# Nanobody variants against a DUF1636 protein

The target is a DUF1636 domain-containing protein from Alphaproteobacteria.

Target sequence: MATTLHVCTTCRGTAAAPLAEEAGPRPGELLAHALSALPVPEGVTVVPVECLSACTQGCAVALSGPGKWSYVYGRLDPRDADTILTGAAQFEAAEKGLIPWRERPEIFRKQCLARIPPQIVPSQE

Starting nanobody, numbered sequentially along the chain: QLQLVESGGGLVQAGGSMRLSCAASRNIYLYAWGWHRQAPGKQRELVAYITIGRPEYADSVKGRFTISRDNTKNTVYLQMNSLKVEDTAVYYCAALDVSTLREYWGQGTQVTVSS

Folding the sequences together gives this model.
Amino acid sequence: MATTLHVCTTCRGTAAAPLAEEAGPRPGELLAHALSALPVPEGVTVVPVECLSACTQGCAVALSGPGKWSYVYGRLDPRDADTILTGAAQFEAAEKGLIPWRERPEIFRKQCLARIPPQIVPSQE
Amino acid sequence: QLQLVESGGGLVQAGGSMRLSCAASRNIYLYAWGWHRQAPGKQRELVAYITIGRPEYADSVKGRFTISRDNTKNTVYLQMNSLKVEDTAVYYCAALDVSTLREYWGQGTQVTVSS
Repeated sequence: MATTLHVCTTCRGTAAAPLAEEAGPRPGELLAHALSALPVPEGVTVVPVECLSACTQGCAVALSGPGKWSYVYGRLDPRDADTILTGAAQFEAAEKGLIPWRERPEIFRKQCLARIPPQIVPSQE
Repeated sequence: QLQLVESGGGLVQAGGSMRLSCAASRNIYLYAWGWHRQAPGKQRELVAYITIGRPEYADSVKGRFTISRDNTKNTVYLQMNSLKVEDTAVYYCAALDVSTLREYWGQGTQVTVSS
């Protein structure tokens, strides 16, 4: 119950966005739908968000949790949904969110846009 | 393999209402749904779609048409109110598997609006 997977719903994708249909659903909206329609791992909550400021980086998600490093991944596609959830489960299981490199899904190894150290918790009382 | 069957089309007078149905052969939860239409001599256009968010509509039908889904009946609907002659077209139900991006299309149903 500690891991949040934010998914950008407004991303347009990086390449030849497949569109005669500018009025149709954006790739980010489709990714959010796919993530919601698949079994979500225990301890993981999928949270749609309108923007992660990575629109030129394709579809993007962010993983975070208390005491954990946070990761932003880009160049994602709705077809990555199952792999993203597998990686989210690994992130949840990892004490500081540090999945051993050899166990990471390829997209988590190659498509990380940023990683952010754990938030420093004010505890000096 | 997903199969889609549209029904509910026909002849209606301008100002009237009609509901189209699209019955799916399998559970429809993993699909984004759209209704498209093609008038004679024109390109097919998206009329409405629904994903996990709010339904979205083409400007030409906004306020008059409503897309909805009933997961227990594996059916998607298009309620069309205040119909106009320019709504005359073949209407197609389309489904997009959001995890594979594979598209499935129905055979179409004719809607004719007479003045």

All structures and outcomes here come from computation, and none has been measured in an experiment.

## Round 1

Problem: What does swapping S to T at position 99, in the binder's CDR3, do?

Solution: Predicted affinity increases, and this variant becomes the reference, the design on which further swaps are made and judged. S99 only grazes target A34, P78 and R79, whereas T99 rests against target L38. Threonine keeps the hydroxyl and adds a methyl group, which probably gives the leucine a nonpolar partner.

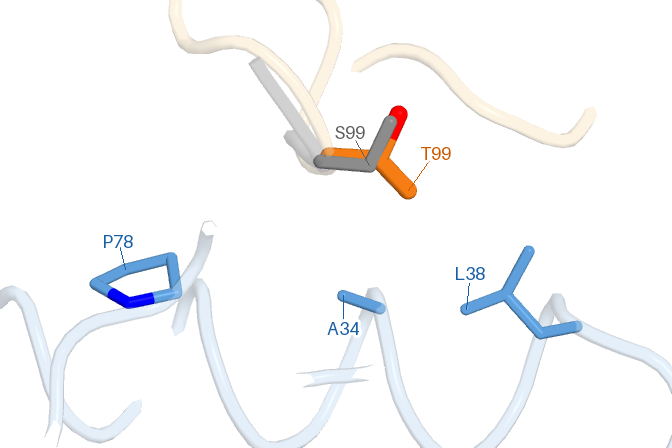
S to T at position 99, with the old side chain in gray, the new one in orange and target A34, L38 and P78 in blue. Dashes in these pictures mark polar contacts in a single prediction; a bond that most other predictions lack is treated as absent in the text.

## Round 2

Problem: How does the binder respond to T to Q at position 51, in CDR2?

Solution: Predicted affinity decreases sharply, so T51 stays. The threonine lies against target P25 and E29 and forms a hydrogen bond with E29. With glutamine, the binder cannot be placed reliably. Glutamine can also form hydrogen bonds, but it may be too long for this spot.

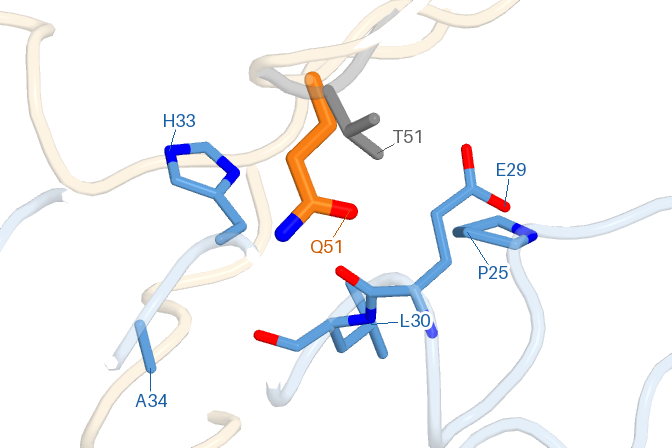
T to Q at position 51, laid onto the reference's pose, with target P25, E29 and H33.

## Round 3

Problem: What follows from V to L at position 98, in CDR3?

Solution: There is a large decrease in predicted affinity, and the swap is dropped. V98 sits against target H33 and A34. Leucine keeps both and also reaches target L30, but binder T99 loses its contact with target L38. The longer side chain may displace the loop, at a cost the added contact does not repay.

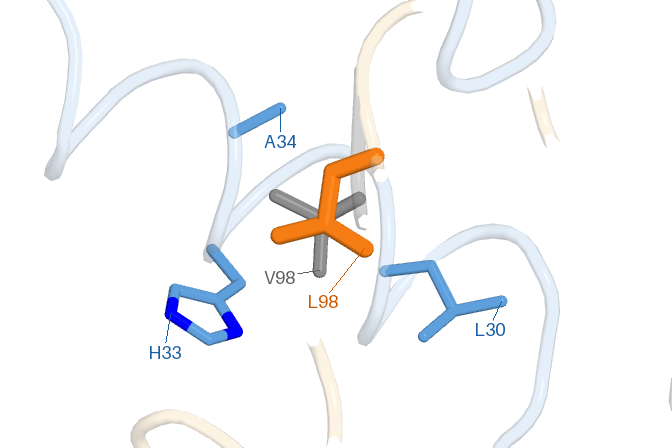
V to L at position 98, beside target L30, H33 and A34.

## Round 4

Problem: In CDR2, what is the effect of Y to K at position 49?

Solution: Predicted affinity decreases steeply, and the reference keeps Y49. The tyrosine covers target G24 and P25 and hydrogen-bonds to target E29, while the lysine variant has no dependable modelled complex. Although lysine could in principle pair with E29, its flexible chain is probably a poor substitute for a flat ring against this loop.

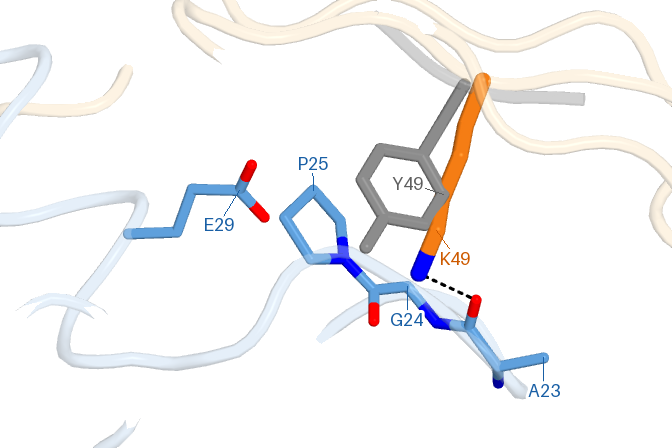
Y to K at position 49, with target G24, P25 and E29.

## Round 5

Problem: What happens with A to H at position 32, in the binder's CDR1?

Solution: The swap greatly decreases predicted affinity and is set aside. Binder A32 makes only glancing contact with target L30 and H33, and with histidine the binding arrangement becomes uncertain. A light contact need not mean spare room: an imidazole ring may not fit where a methyl group does.

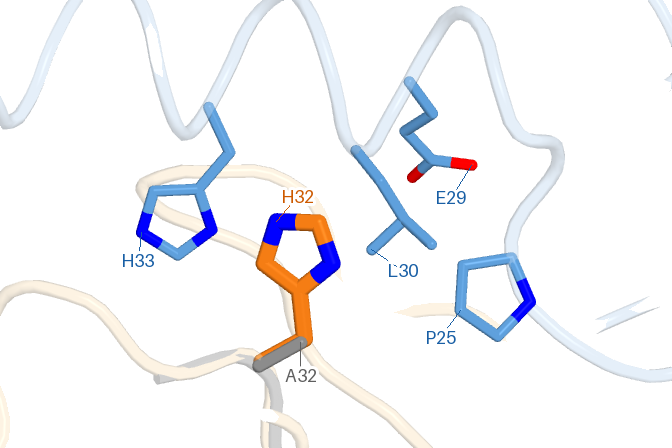
A to H at position 32, superimposed on the reference's pose, near target E29, L30 and H33.

## Round 6

Problem: How does L to Y at position 96, in CDR3, fare?

Solution: Predicted affinity decreases by a wide margin, so L96 remains. It nestles against target L19 and L30 in a cluster of leucines. The tyrosine variant yields no trustworthy placement, suggesting that this greasy patch does not accommodate a larger, rigid ring with a polar tip.

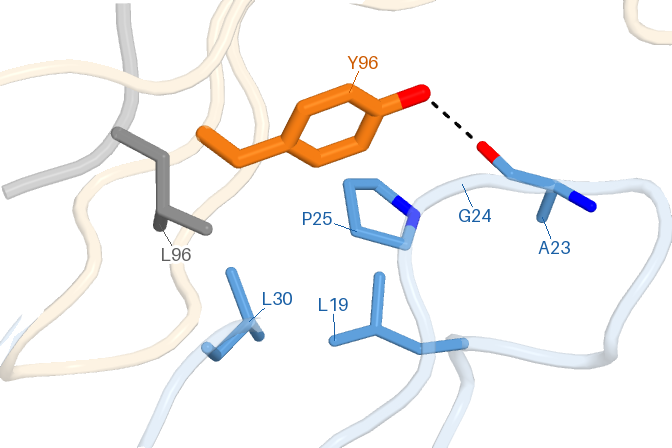
L to Y at position 96, with target L19, P25 and L30.

## Round 7

Problem: What comes of E to V at position 103, in CDR3?

Solution: Predicted affinity is about the same, and the reference keeps E103. The glutamate only brushes target L19. Valine lies against target P18, as binder L96 now does too, and binder framework residue H36 gains a hydrogen bond to the backbone of target L19. The contacts do not explain why these additions bring no net benefit.

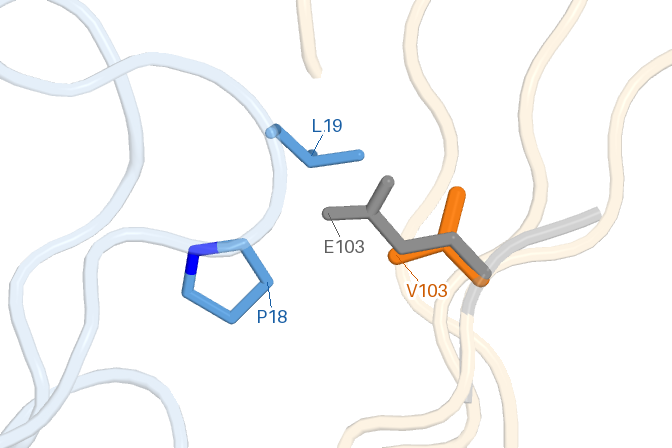
E to V at position 103, next to target P18 and L19.

## Round 8

Problem: Where does Y to I at position 29, in CDR1, leave the design?

Solution: Predicted affinity increases, and I29 joins T99 in the reference. Both tyrosine and isoleucine make a backbone hydrogen bond to target H33, but the tyrosine's contact with target A37 is lost. Contacts appear elsewhere: binder L30 with target L38, binder T51 with target H33, and binder I52 with target S36. The smaller side chain may let CDR1 and CDR2 settle closer to the target helix.

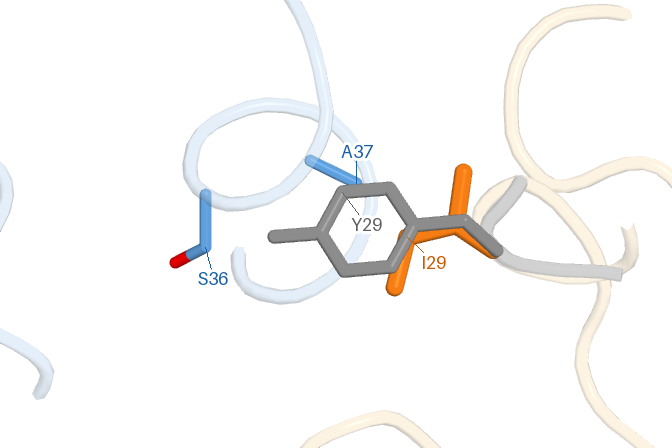
Y to I at position 29, alongside target S36 and A37.

## Round 9

Problem: What does Y to F at position 49, in CDR2, change?

Solution: Predicted affinity holds roughly steady, and Y49 is retained. Phenylalanine still covers target G24 and P25 but gives up the contact and hydrogen bond with target E29. Together with the lysine result, this suggests that the aromatic ring matters much more than its hydroxyl.

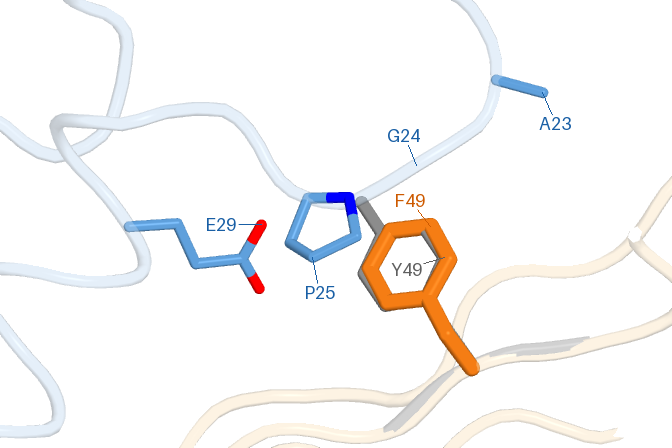
Y to F at position 49, with target G24, P25 and E29.

## Round 10

Problem: What is the result of V to K at position 98, in CDR3?

Solution: Predicted affinity decreases heavily, leaving the reference as it is. Valine meets target H33 and A34, whereas the lysine variant finds no convincing position on the target. A long, charged side chain probably crowds this site and would be costly to shield from water.

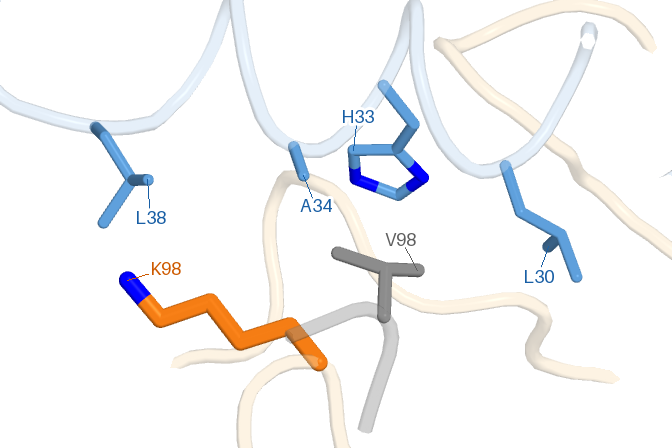
V to K at position 98, laid onto the reference's pose, with target L30, H33, A34 and L38.

## Round 11

Problem: With I29 now in the binder, what does L to Y at position 96 do?

Solution: Again predicted affinity decreases sharply, and L96 stays. Here the leucine touches target P18, L19 and L30, while tyrosine holds no lasting contact with the target. Binder T51 loses its packing and hydrogen bond with target E29, and binder E103 parts from target P18. Binder E56 also comes near target E29, bringing like charges together. The ring seems to shift the binder well beyond the swapped position.

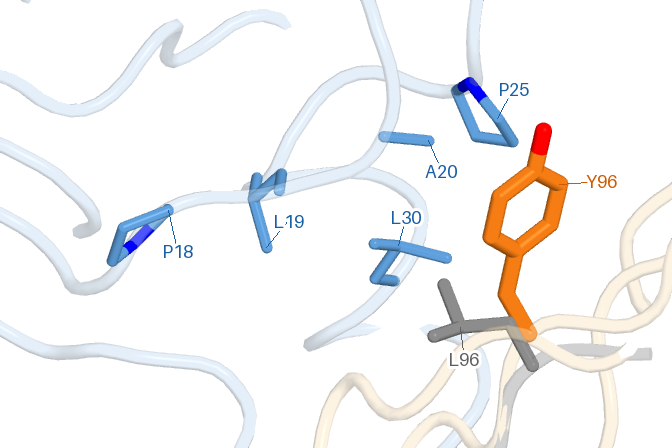
L to Y at position 96, among target P18, L19 and L30.

## Round 12

Problem: How does L to H at position 101, in CDR3, compare with the reference?

Solution: It brings a large decrease in predicted affinity and is not kept. L101 leans on target P78 and R79, and histidine keeps both while adding target P18, so the contacts alone do not account for the loss. Possibly the polar ring is a poorer match for proline and the hydrocarbon stem of arginine.

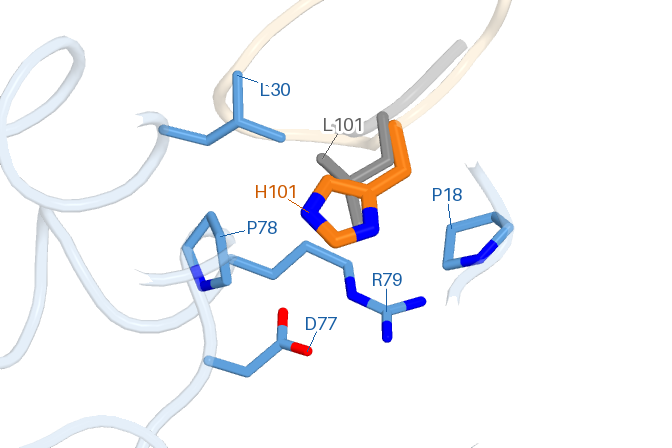
L to H at position 101, with target P18, P78 and R79.

## Round 13

Problem: What about A to E at position 32, in the binder's CDR1?

Solution: Predicted affinity decreases greatly, so the alanine remains. It sits at the edge of contact with target L19, L30 and H33, and the glutamate variant cannot be positioned with any certainty. As with histidine, size is a likely cause, and a negative charge near target E29 could add to the difficulty.

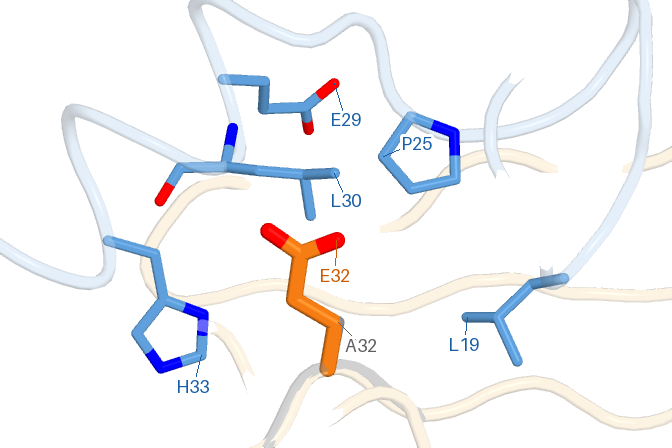
A to E at position 32, superimposed on the reference's pose, with target L19, E29, L30 and H33.

## Round 14

Problem: How does Y to K at position 49 behave in the reference that carries I29?

Solution: The decrease in predicted affinity is once more steep, and Y49 stays. Tyrosine lies over target G24, P25 and E29 and hydrogen-bonds to E29, while lysine leaves the complex poorly defined. The same result in both backgrounds supports the idea that this site prefers a ring to a positive charge.

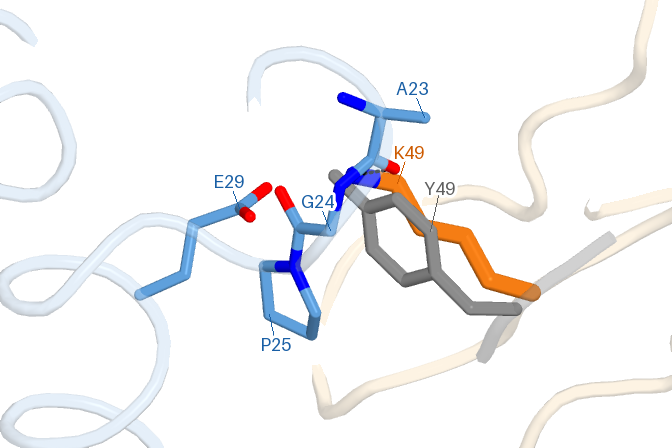
Y to K at position 49, near target A23, G24, P25 and E29.

## Round 15

Problem: What is the effect of L to N at position 30, in the binder's CDR1?

Solution: Predicted affinity decreases, and the leucine is kept. Binder L30 fits against target A37 and L38, whereas asparagine merely skims target H33 and A37. Target H33 also loses its contact with binder T51 and its backbone hydrogen bond with binder I52. A polar amide probably cannot replace the hydrophobic contact, which may also steady neighboring CDR2.

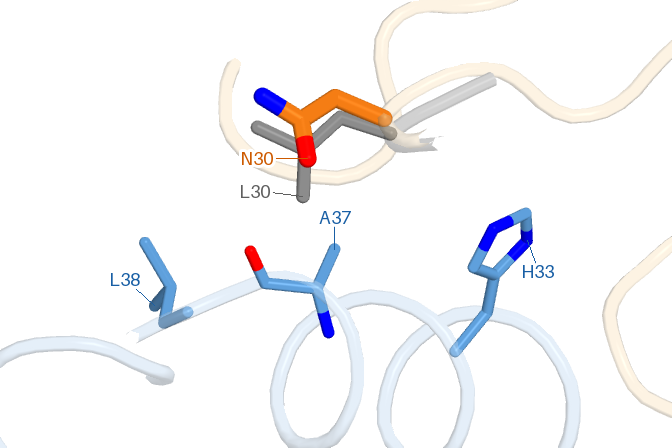
L to N at position 30, with target H33, A37 and L38.

## Round 16

Problem: What happens with G to F at position 53, in CDR2?

Solution: The swap increases predicted affinity, and F53 enters the reference. Glycine has no persistent contact with the target, while phenylalanine reaches target A32 and H33 on the helix and P48 on a strand. Binder T51 loses its contact with target H33, and binder I52 loses its backbone hydrogen bond to H33 and its contact with target S36. The newly covered, largely nonpolar surface appears to outweigh these losses.

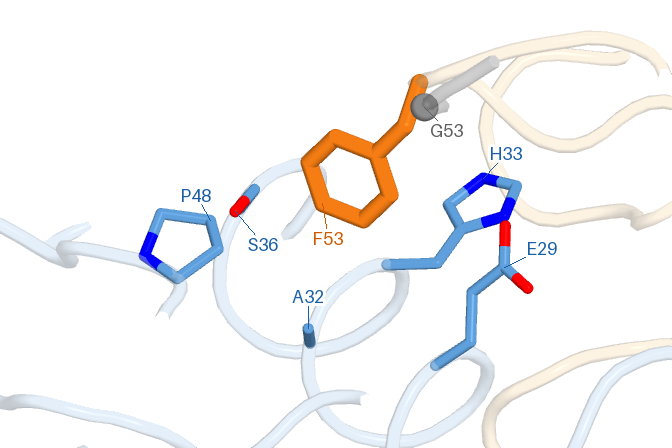
G to F at position 53, with target A32, H33, S36 and P48.

## Round 17

Problem: How does V to W at position 98, in CDR3, fare?

Solution: Predicted affinity decreases sharply, and V98 remains. Valine fits against target H33 and A34, but no reliable complex emerges with tryptophan. Leucine, lysine and tryptophan differ in chemistry, yet all are larger than valine and lack its branching next to the backbone, which points to a limit on size or shape.

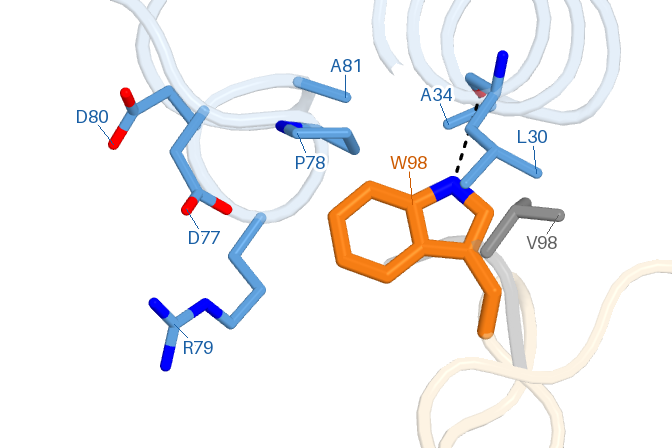
V to W at position 98, with target L30, A34, P78 and R79.

## The best design

The best design of the series carries S to T at position 99, Y to I at position 29 and G to F at position 53. Together these give a large increase in predicted affinity over the start, and the complex is modelled with confidence.

Final sequence: QLQLVESGGGLVQAGGSMRLSCAASRNIILYAWGWHRQAPGKQRELVAYITIFRPEYADSVKGRFTISRDNTKNTVYLQMNSLKVEDTAVYYCAALDVTTLREYWGQGTQVTVSS

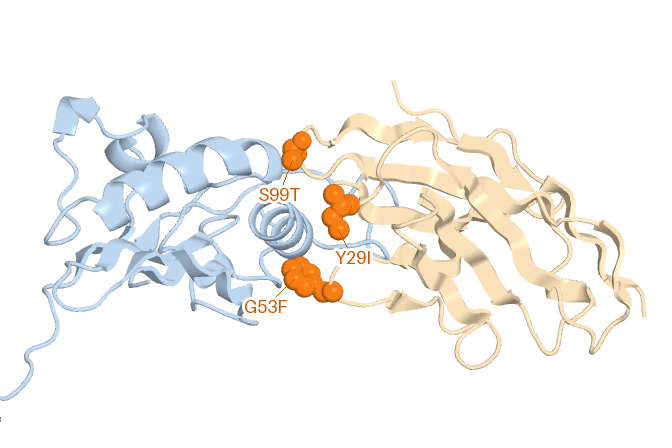
The whole final complex, with the target in pale blue, the binder in pale orange and the changed side chains I29, F53 and T99 as orange spheres.

## What this target wants from a binder

The predictions favor mostly nonpolar side chains along the target stretch from E29 to L38. Binder I52 and V98 meet target H33, and a ring at binder position 53 extends the interface to target P48. Binder L30 and T99 both reach target L38, and they fare better than the more polar asparagine and serine, respectively. At binder position 29, which bonds to target H33 through the backbone, isoleucine is preferred to tyrosine.

Target E29 is the polar center of the modelled interface, with hydrogen bonds from binder Y49 and T51 and a salt bridge from binder R54, which no swap tests. Position 51 favors threonine over glutamine, while position 49 accepts either tyrosine or phenylalanine against target G24 and P25.

Leucine is favored at binder position 96, against target P18, L19 and L30, and at position 101, against target P78 and R79. Binder position 103 tolerates glutamate or valine beside target P18, and framework residues H36 and L46 add contacts with target L19 and A23, respectively.

The predictions argue against enlarging binder A32, T51, L96 or V98, and against putting lysine at position 49 or histidine at position 101. Added size pays off where there seems to be room, as at positions 53 and 99, but an extra contact does not by itself increase predicted affinity.